Scientist: What is the target?

Colleague: It is a thiol-disulfide isomerase or thioredoxin from Natronoarchaeaceae, possibly one domain of the protein. Every effect here comes from scoring a computed structure of the interface, and none is confirmed by experiment.

Scientist: The target sequence is MTVTLKDFYADWCGPCKTQDPILEEIEEEWEDRFDLEKVNVDEQQDIANEYQVRSLPTLIVENEDGIVERFVGVTQREDIEDALESAGA

The starting binder, a nanobody, is EVQLVESGGGLVQAGGSLGLSCSASGLILPPIIMGWYRQAPGKQREFVARIFIDGSTEYADTVKGRFTISRDNAKNTVYLQMNSLKPEDTAVYYCSSVDWDMAFYWGQGTLVTVSS

Modelled complex:
């Protein structure tokens, strides 16, 4: 099962800066168990619209079957890790 | 319901000038950021300029020195003065705003065509 974590962000988003170190720690520990895809909503607006992202930060955990979990606002490590496990990572 | 309405688009010759405006309605507070993006046919939307509630500004390198962004917080309106226009500035220009809770909104766009 290919598991992707999409991180929707923008350069103007202060809370996104709080989210970044949390994602870096998970990526280091989980290595290649999932793919981290960073989506700048100012540059990739079509992807933000496809996922109906309207505020930042937004995290979406998905696998081959679709969206497993959506988080709006700064999200703590445990919640993200639970969603990754639920997606099959 | 937040609505952004752009105006001022049109046809202009290269080297000319055009002023855009965008009014935001349905807001409780002035947006923390207002800005402009543009999208040429078949291309990805790109950042043009933004202005923060404190008056600070940022510009894309491709427009710096030619475009000036300003805002009127009492009217919740943002303006883009475009000078020294080039054919590559042809695009649909979209107004944007960002609320204090990081929700973001887009206008419907206004077409700017720069002829050579």

Where does it sit?

Colleague: The site combines target loop residues Trp12, Cys13, Val41 to Glu43 and Val53 to Leu56 with helical Pro15, Gln45 and Asp46. Numbering runs sequentially along each chain, without an antibody scheme.

Scientist: The first candidate changes the binder's CDR3: methionine 102 to phenylalanine, alanine 103 to leucine and phenylalanine 104 to valine. What do those positions touch?

Colleague: Met102 rests on the target's Trp12, Cys13 and Pro15, and Ala103 grazes Arg54 and Ser55. Phe104 covers Trp12, Val41 and Val53 through Leu56. Backbone hydrogen bonds join Met102 to Leu56 and Phe104 to Arg54.

Predicted affinity falls, so the start remains our baseline. Both bonds survive and Leu103 settles against Arg54 and Ser55, but Phe102 leaves Trp12 and Val104 loses all its packing. Uncovering that nonpolar surface probably outweighs the gain.

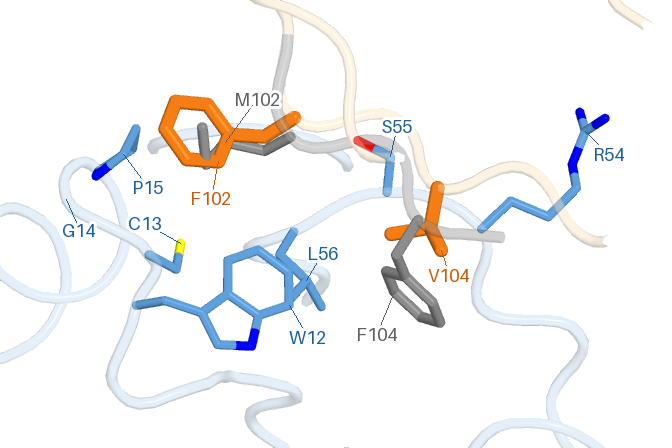
Methionine 102 to phenylalanine and phenylalanine 104 to valine near target Trp12, Pro15 and Leu56, with old side chains gray, new ones orange and target residues blue. Each close-up shows one of several predicted models, with close polar atoms joined by dashes; only those that persist from model to model count as bonds in the text.

Scientist: What about phenylalanine 104 to asparagine alone?

Colleague: That replaces the ring lying against Trp12 and Leu56. Predicted affinity falls sharply, and no reliable pose emerges. A short, polar amide is presumably a poor match for this largely hydrophobic patch.

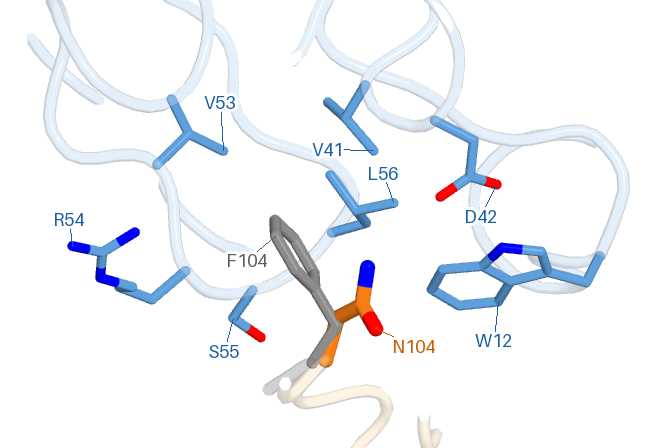
Phenylalanine 104 to asparagine beside target Trp12, Val41 and Leu56.

Scientist: And isoleucine 33 to leucine, in CDR1, with phenylalanine 104 to proline?

Colleague: Both original residues touch Trp12, and Phe104 also bonds to Arg54's backbone. There is a large fall in predicted affinity, with the binder's placement uncertain. Proline lacks a backbone amide hydrogen and could disrupt that pairing, though Leu33 may contribute.

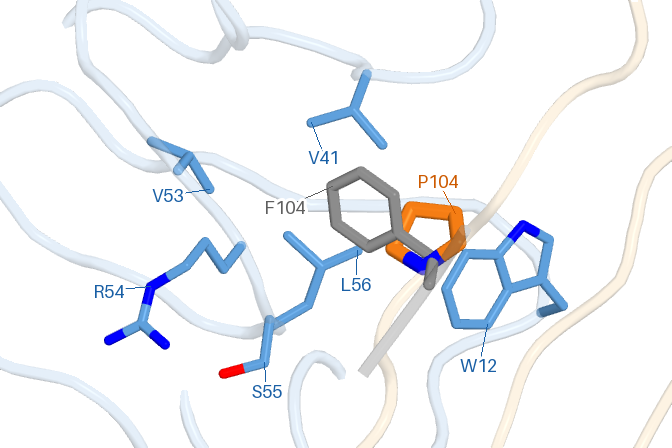
Phenylalanine 104 to proline beside target Trp12 and Arg54.

Scientist: How does tryptophan 100 to aspartate fare?

Colleague: Trp100, in CDR3, has no lasting contact with the target. Predicted affinity rises, and this becomes the baseline. Asp100 makes no steady contact either, and a salt bridge from the binder's Arg50 to the target's Asp42 disappears, so the contacts don't explain the gain.

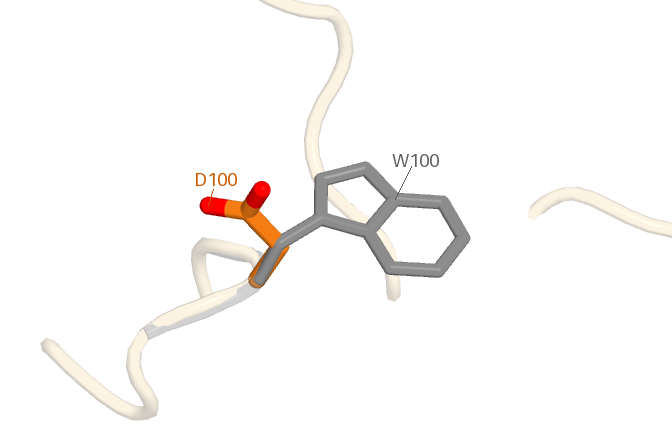
Tryptophan 100 to aspartate, with no target residue close enough to draw.

Scientist: Next, isoleucine 32 to phenylalanine with phenylalanine 104 to methionine?

Colleague: Ile32, in CDR1, has no regular target partner, while Phe104 spans the patch from Trp12 to Leu56. The pair brings a rise in predicted affinity and is carried forward.

Phe32 brushes Trp12, and Met104 keeps the ring's contacts except Val41. Elsewhere in the binder, Arg50 regains its salt bridge and Phe52 meets Trp12, while Tyr37 stops packing against Asp42. A flexible methionine may let the binder settle around Trp12, but this candidate cannot separate the mutations.

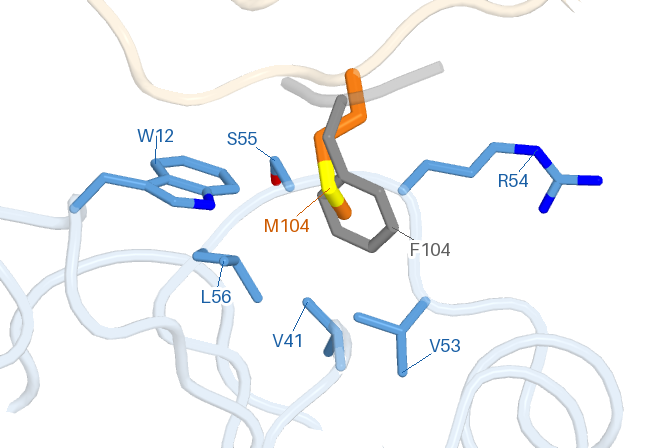
Phenylalanine 104 to methionine among target Trp12, Val41, Arg54 and Leu56.

Scientist: What happens with leucine 29 to phenylalanine, aspartate 101 to alanine and alanine 103 to threonine?

Colleague: Leu29, in CDR1, makes no steady contact. Asp101 just reaches Leu56, and Ala103 skims Arg54 and Ser55. Predicted affinity rises, so all three join the baseline.

Thr103 hydrogen-bonds to Ser55, while Phe29 and Ala101 contact the target as little as their predecessors. Met104 loses its packing on Val53 and Ser55, and the binder's Trp106 leaves Gln45. The new bond may help, as may removing a charge near Leu56, but neither is isolated.

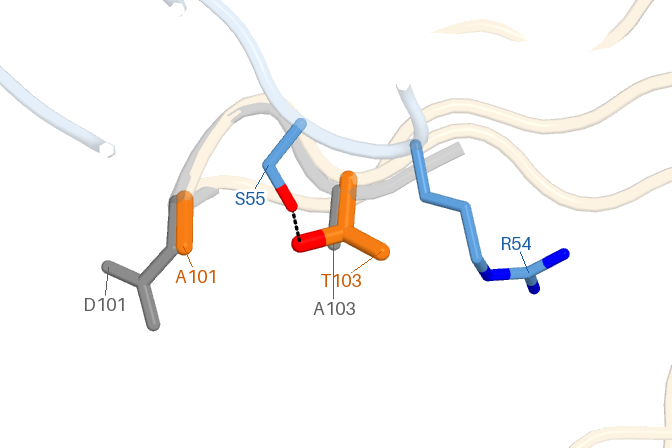
Alanine 103 to threonine and aspartate 101 to alanine, with target Arg54 and Ser55.

Scientist: Suppose we take alanine 101 to phenylalanine, methionine 102 to tyrosine and methionine 104 to leucine?

Colleague: Ala101 grazes Leu56. Met102 now lies against Trp12, Cys13, Pro15 and Leu56, and Met104 against Trp12, Arg54 and Leu56. Predicted affinity falls, and the baseline stands.

Phe101 adds no contact, Tyr102 loses packing on Leu56, and Leu104 loses it on Arg54, although both backbone bonds persist. Unbranched methionines may follow this surface better than a ring or a branched chain.

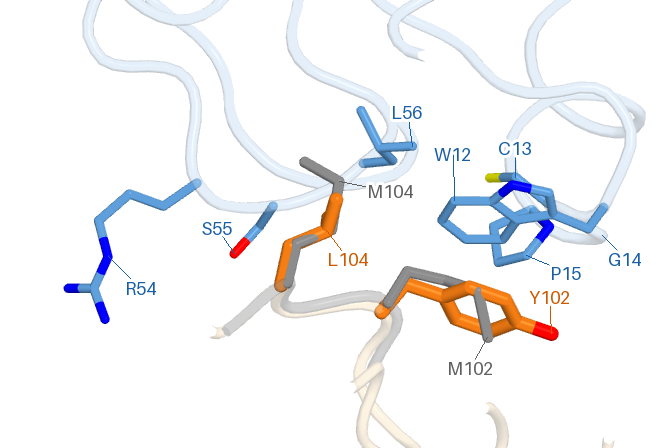
Methionine 102 to tyrosine and methionine 104 to leucine near target Trp12, Pro15, Arg54 and Leu56.

Scientist: What of phenylalanine 32 to lysine, isoleucine 33 to phenylalanine and arginine 50 to threonine?

Colleague: All three originals meet Trp12, Phe32 only lightly, and Arg50, in CDR2, also pairs with Asp42. Predicted affinity falls steeply, leaving no trustworthy pose. Threonine cannot form the salt bridge, and the CDR1 mutations might upset the fit around Trp12.

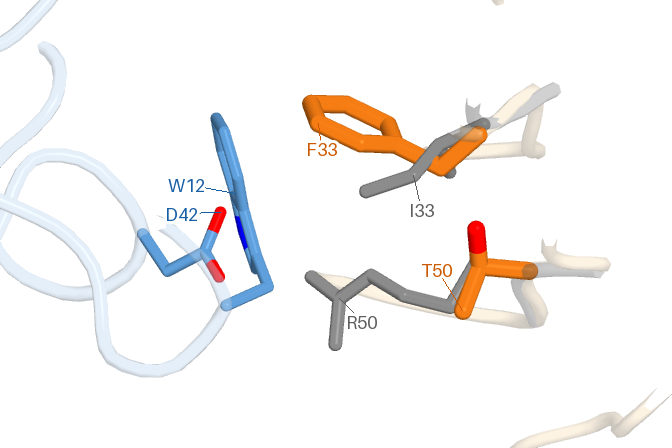
Arginine 50 to threonine and isoleucine 33 to phenylalanine, overlaid on the baseline pose by target Trp12 and Asp42.

Scientist: And arginine 50 to methionine with phenylalanine 52 to tyrosine?

Colleague: Both CDR2 residues lean on Trp12, with Arg50 also reaching Asp42. The fall in predicted affinity is large. Met50 keeps Trp12 but has no charge for Asp42, and Tyr52 only brushes Trp12. Framework Tyr37 shifts its packing from Gln45 to Asp42. Losing the charge pair and loosening the ring contact could both matter.

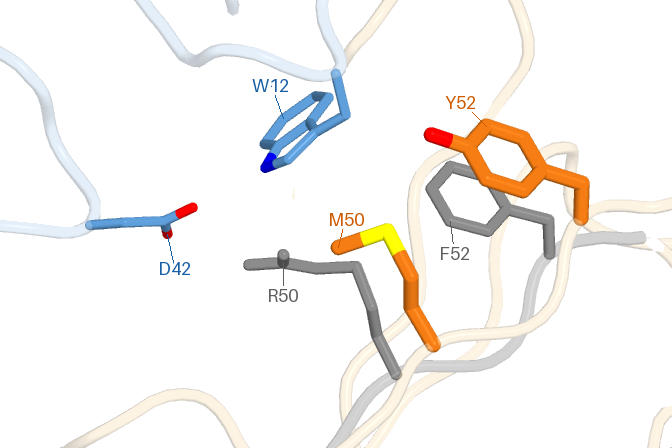
Arginine 50 to methionine and phenylalanine 52 to tyrosine near target Trp12 and Asp42.

Scientist: What does methionine 104 to histidine do?

Colleague: It replaces the chain nestled against Trp12, Arg54 and Leu56. Predicted affinity falls a long way. His104 retains the backbone bond to Arg54 but none of the packing, which suggests that the bond is insufficient and that a polar ring suits this patch poorly.

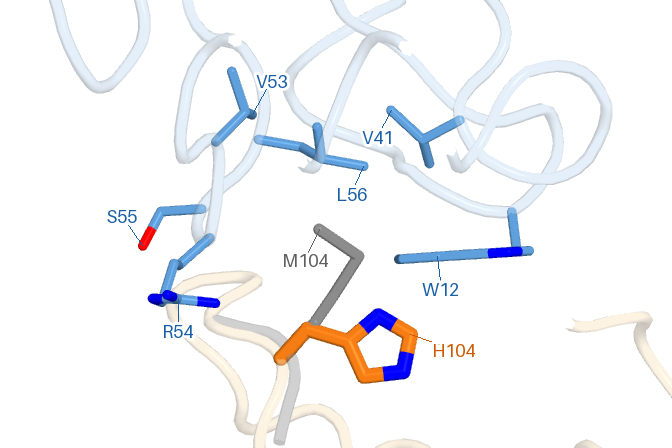
Methionine 104 to histidine beside target Trp12, Arg54 and Leu56.

Scientist: And taking methionine 104 to phenylalanine, the starting residue?

Colleague: The same three contacts and backbone bond are at stake. Predicted affinity falls, though less than with histidine. Phe104 keeps them all, so the contacts don't explain the difference. This mutation does isolate a preference for methionine in this baseline, perhaps owing to its flexibility.

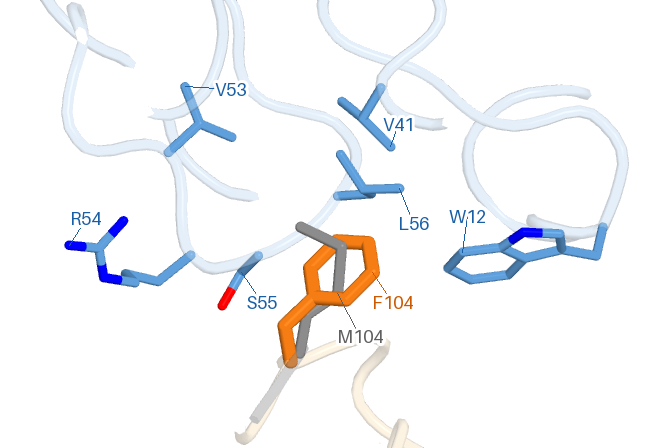
Methionine 104 to phenylalanine beside target Trp12, Arg54 and Leu56.

Scientist: How about the neighbor, tyrosine 105 to phenylalanine?

Colleague: Tyr105 only skims Arg54. Predicted affinity is essentially unchanged, and the baseline keeps tyrosine. Phe105 has no steady target contact, so the hydroxyl and that light touch seem to contribute little.

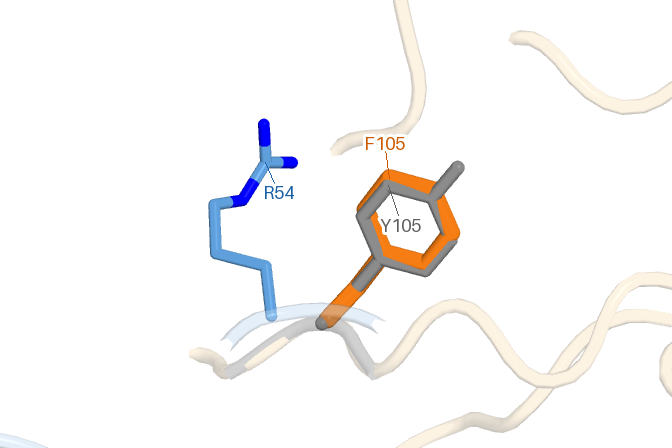
Tyrosine 105 to phenylalanine near target Arg54.

Scientist: Could you take me through methionine 104 to glutamate?

Colleague: Met104 touches the positively charged Arg54 as well as Trp12 and Leu56. With glutamate, predicted affinity falls heavily and the pose is unresolved. Putting a carboxylate against nonpolar surface probably costs more than any attraction to Arg54 returns.

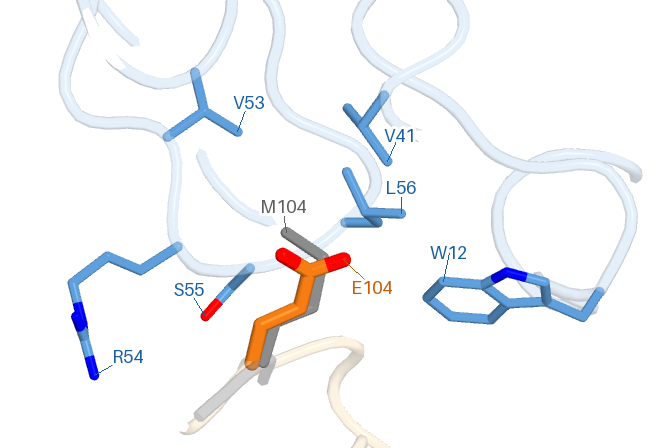
Methionine 104 to glutamate, overlaid on the baseline pose by target Trp12, Arg54 and Leu56.

Scientist: What about arginine 50 to phenylalanine by itself?

Colleague: Arg50 both lies on Trp12 and bridges to Asp42. A steep fall in predicted affinity follows. Phe50 still meets Trp12, but the bridge is gone, and the binder's framework Tyr37 and Arg45 both lose their packing on Gln45. Arginine apparently offers a combination of reach and charge that hydrophobic contact cannot replace.

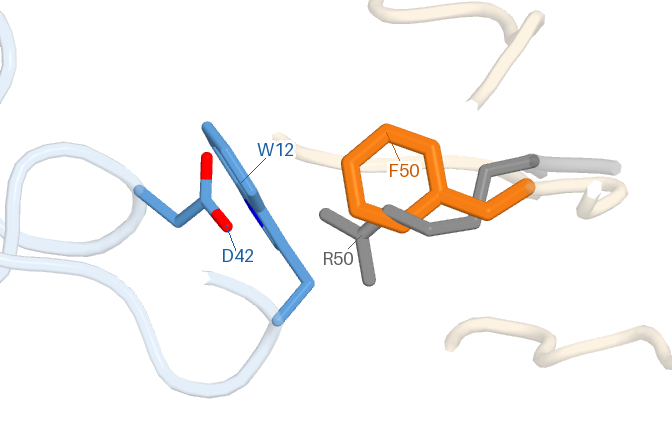
Arginine 50 to phenylalanine near target Trp12 and Asp42.

Scientist: And isoleucine 33 to leucine, threonine 103 to glycine and tyrosine 105 to serine together?

Colleague: Ile33 touches Trp12, Thr103 bonds to Ser55, and Tyr105 grazes Arg54. Predicted affinity falls far below the baseline's, without a dependable pose. Glycine removes the bonding hydroxyl and may loosen CDR3. Leu33 also appeared in an earlier candidate with an uncertain pose, but neither isolates it.

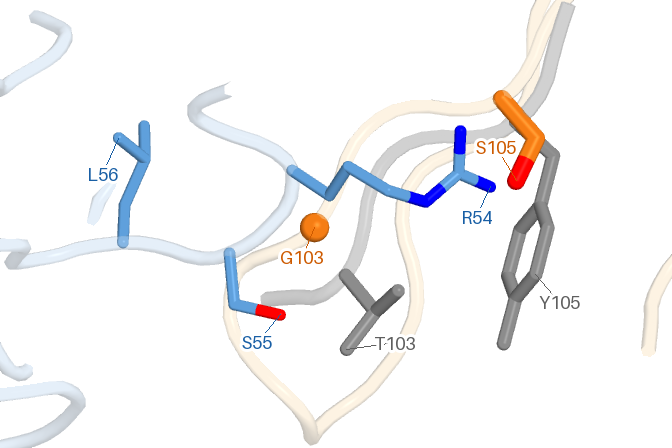
Threonine 103 to glycine and tyrosine 105 to serine, overlaid on the baseline pose by target Arg54, Ser55 and Leu56.

Scientist: What comes of valine 98 to isoleucine?

Colleague: Val98, in CDR3, sits against Trp12. Here predicted affinity falls. Ile98 keeps that contact, so no lost interaction explains it, though the extra carbon may crowd a snug space.

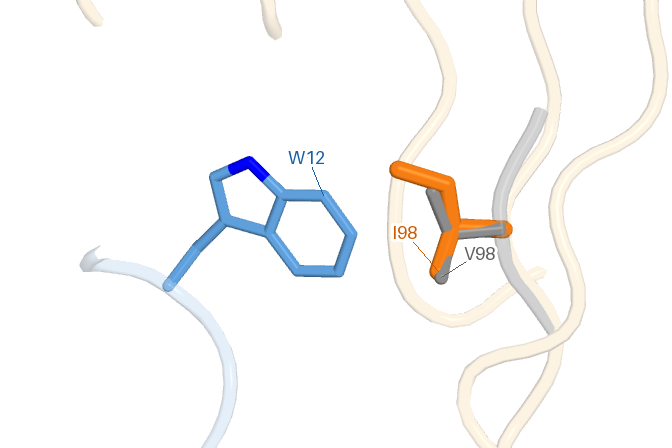
Valine 98 to isoleucine against target Trp12.

Scientist: And phenylalanine 32 to tyrosine, arginine 50 to lysine and methionine 104 to histidine?

Colleague: Phe32 brushes Trp12, Arg50 links Trp12 and Asp42, and Met104 rests on Trp12, Arg54 and Leu56. Predicted affinity falls sharply, and the binder cannot be placed with confidence. His104 alone already causes a large fall, so we cannot tell whether lysine could stand in for arginine.

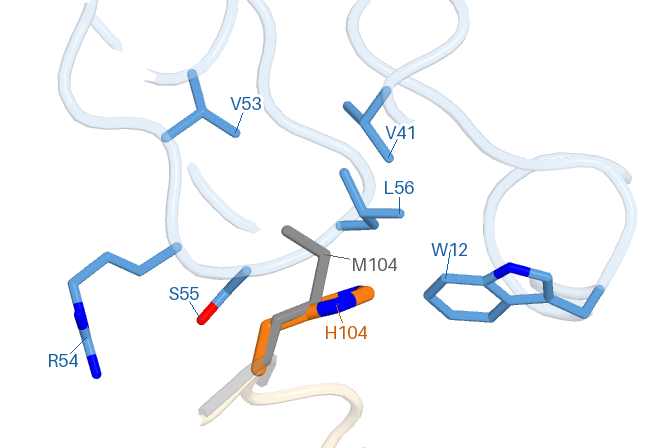
Methionine 104 to histidine, overlaid on the baseline pose by target Trp12, Arg54 and Leu56.

Scientist: Which design comes out best overall?

Colleague: The standing baseline, which adds Phe29, Phe32, Asp100, Ala101, Thr103 and Met104 to the start. Its predicted affinity is far higher, and its interface is confidently modelled.

Its sequence is EVQLVESGGGLVQAGGSLGLSCSASGLIFPPFIMGWYRQAPGKQREFVARIFIDGSTEYADTVKGRFTISRDNAKNTVYLQMNSLKPEDTAVYYCSSVDDAMTMYWGQGTLVTVSS

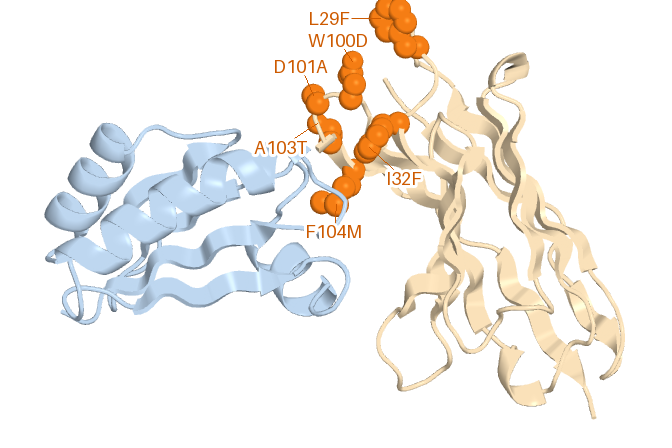
The whole final complex, with the target pale blue, the binder pale orange and side chains that differ from the start as orange spheres.

Scientist: So what does this target want from a binder?

Colleague: The predictions favor surrounding its Trp12 with nonpolar surface, supplied by the binder's Ile33, Phe52, Val98, Met102 and Met104. They favor a long, flexible, hydrophobic side chain at 104 and, less certainly, at 102, with backbone bonds to the target's Arg54 and Leu56. Between them, a small hydroxyl-bearing residue at 103 can bond to Ser55.

At binder position 50 they favor arginine, which serves both Trp12 and Asp42, supported by framework Tyr37 bonding to Asp42 and Arg45 resting on Gln45. Aspartate is preferred to tryptophan at 100 for unclear reasons, and 105 accepts either tyrosine or phenylalanine. They argue against polar or charged residues at 104, uncharged replacements at 50 and extra bulk at 98.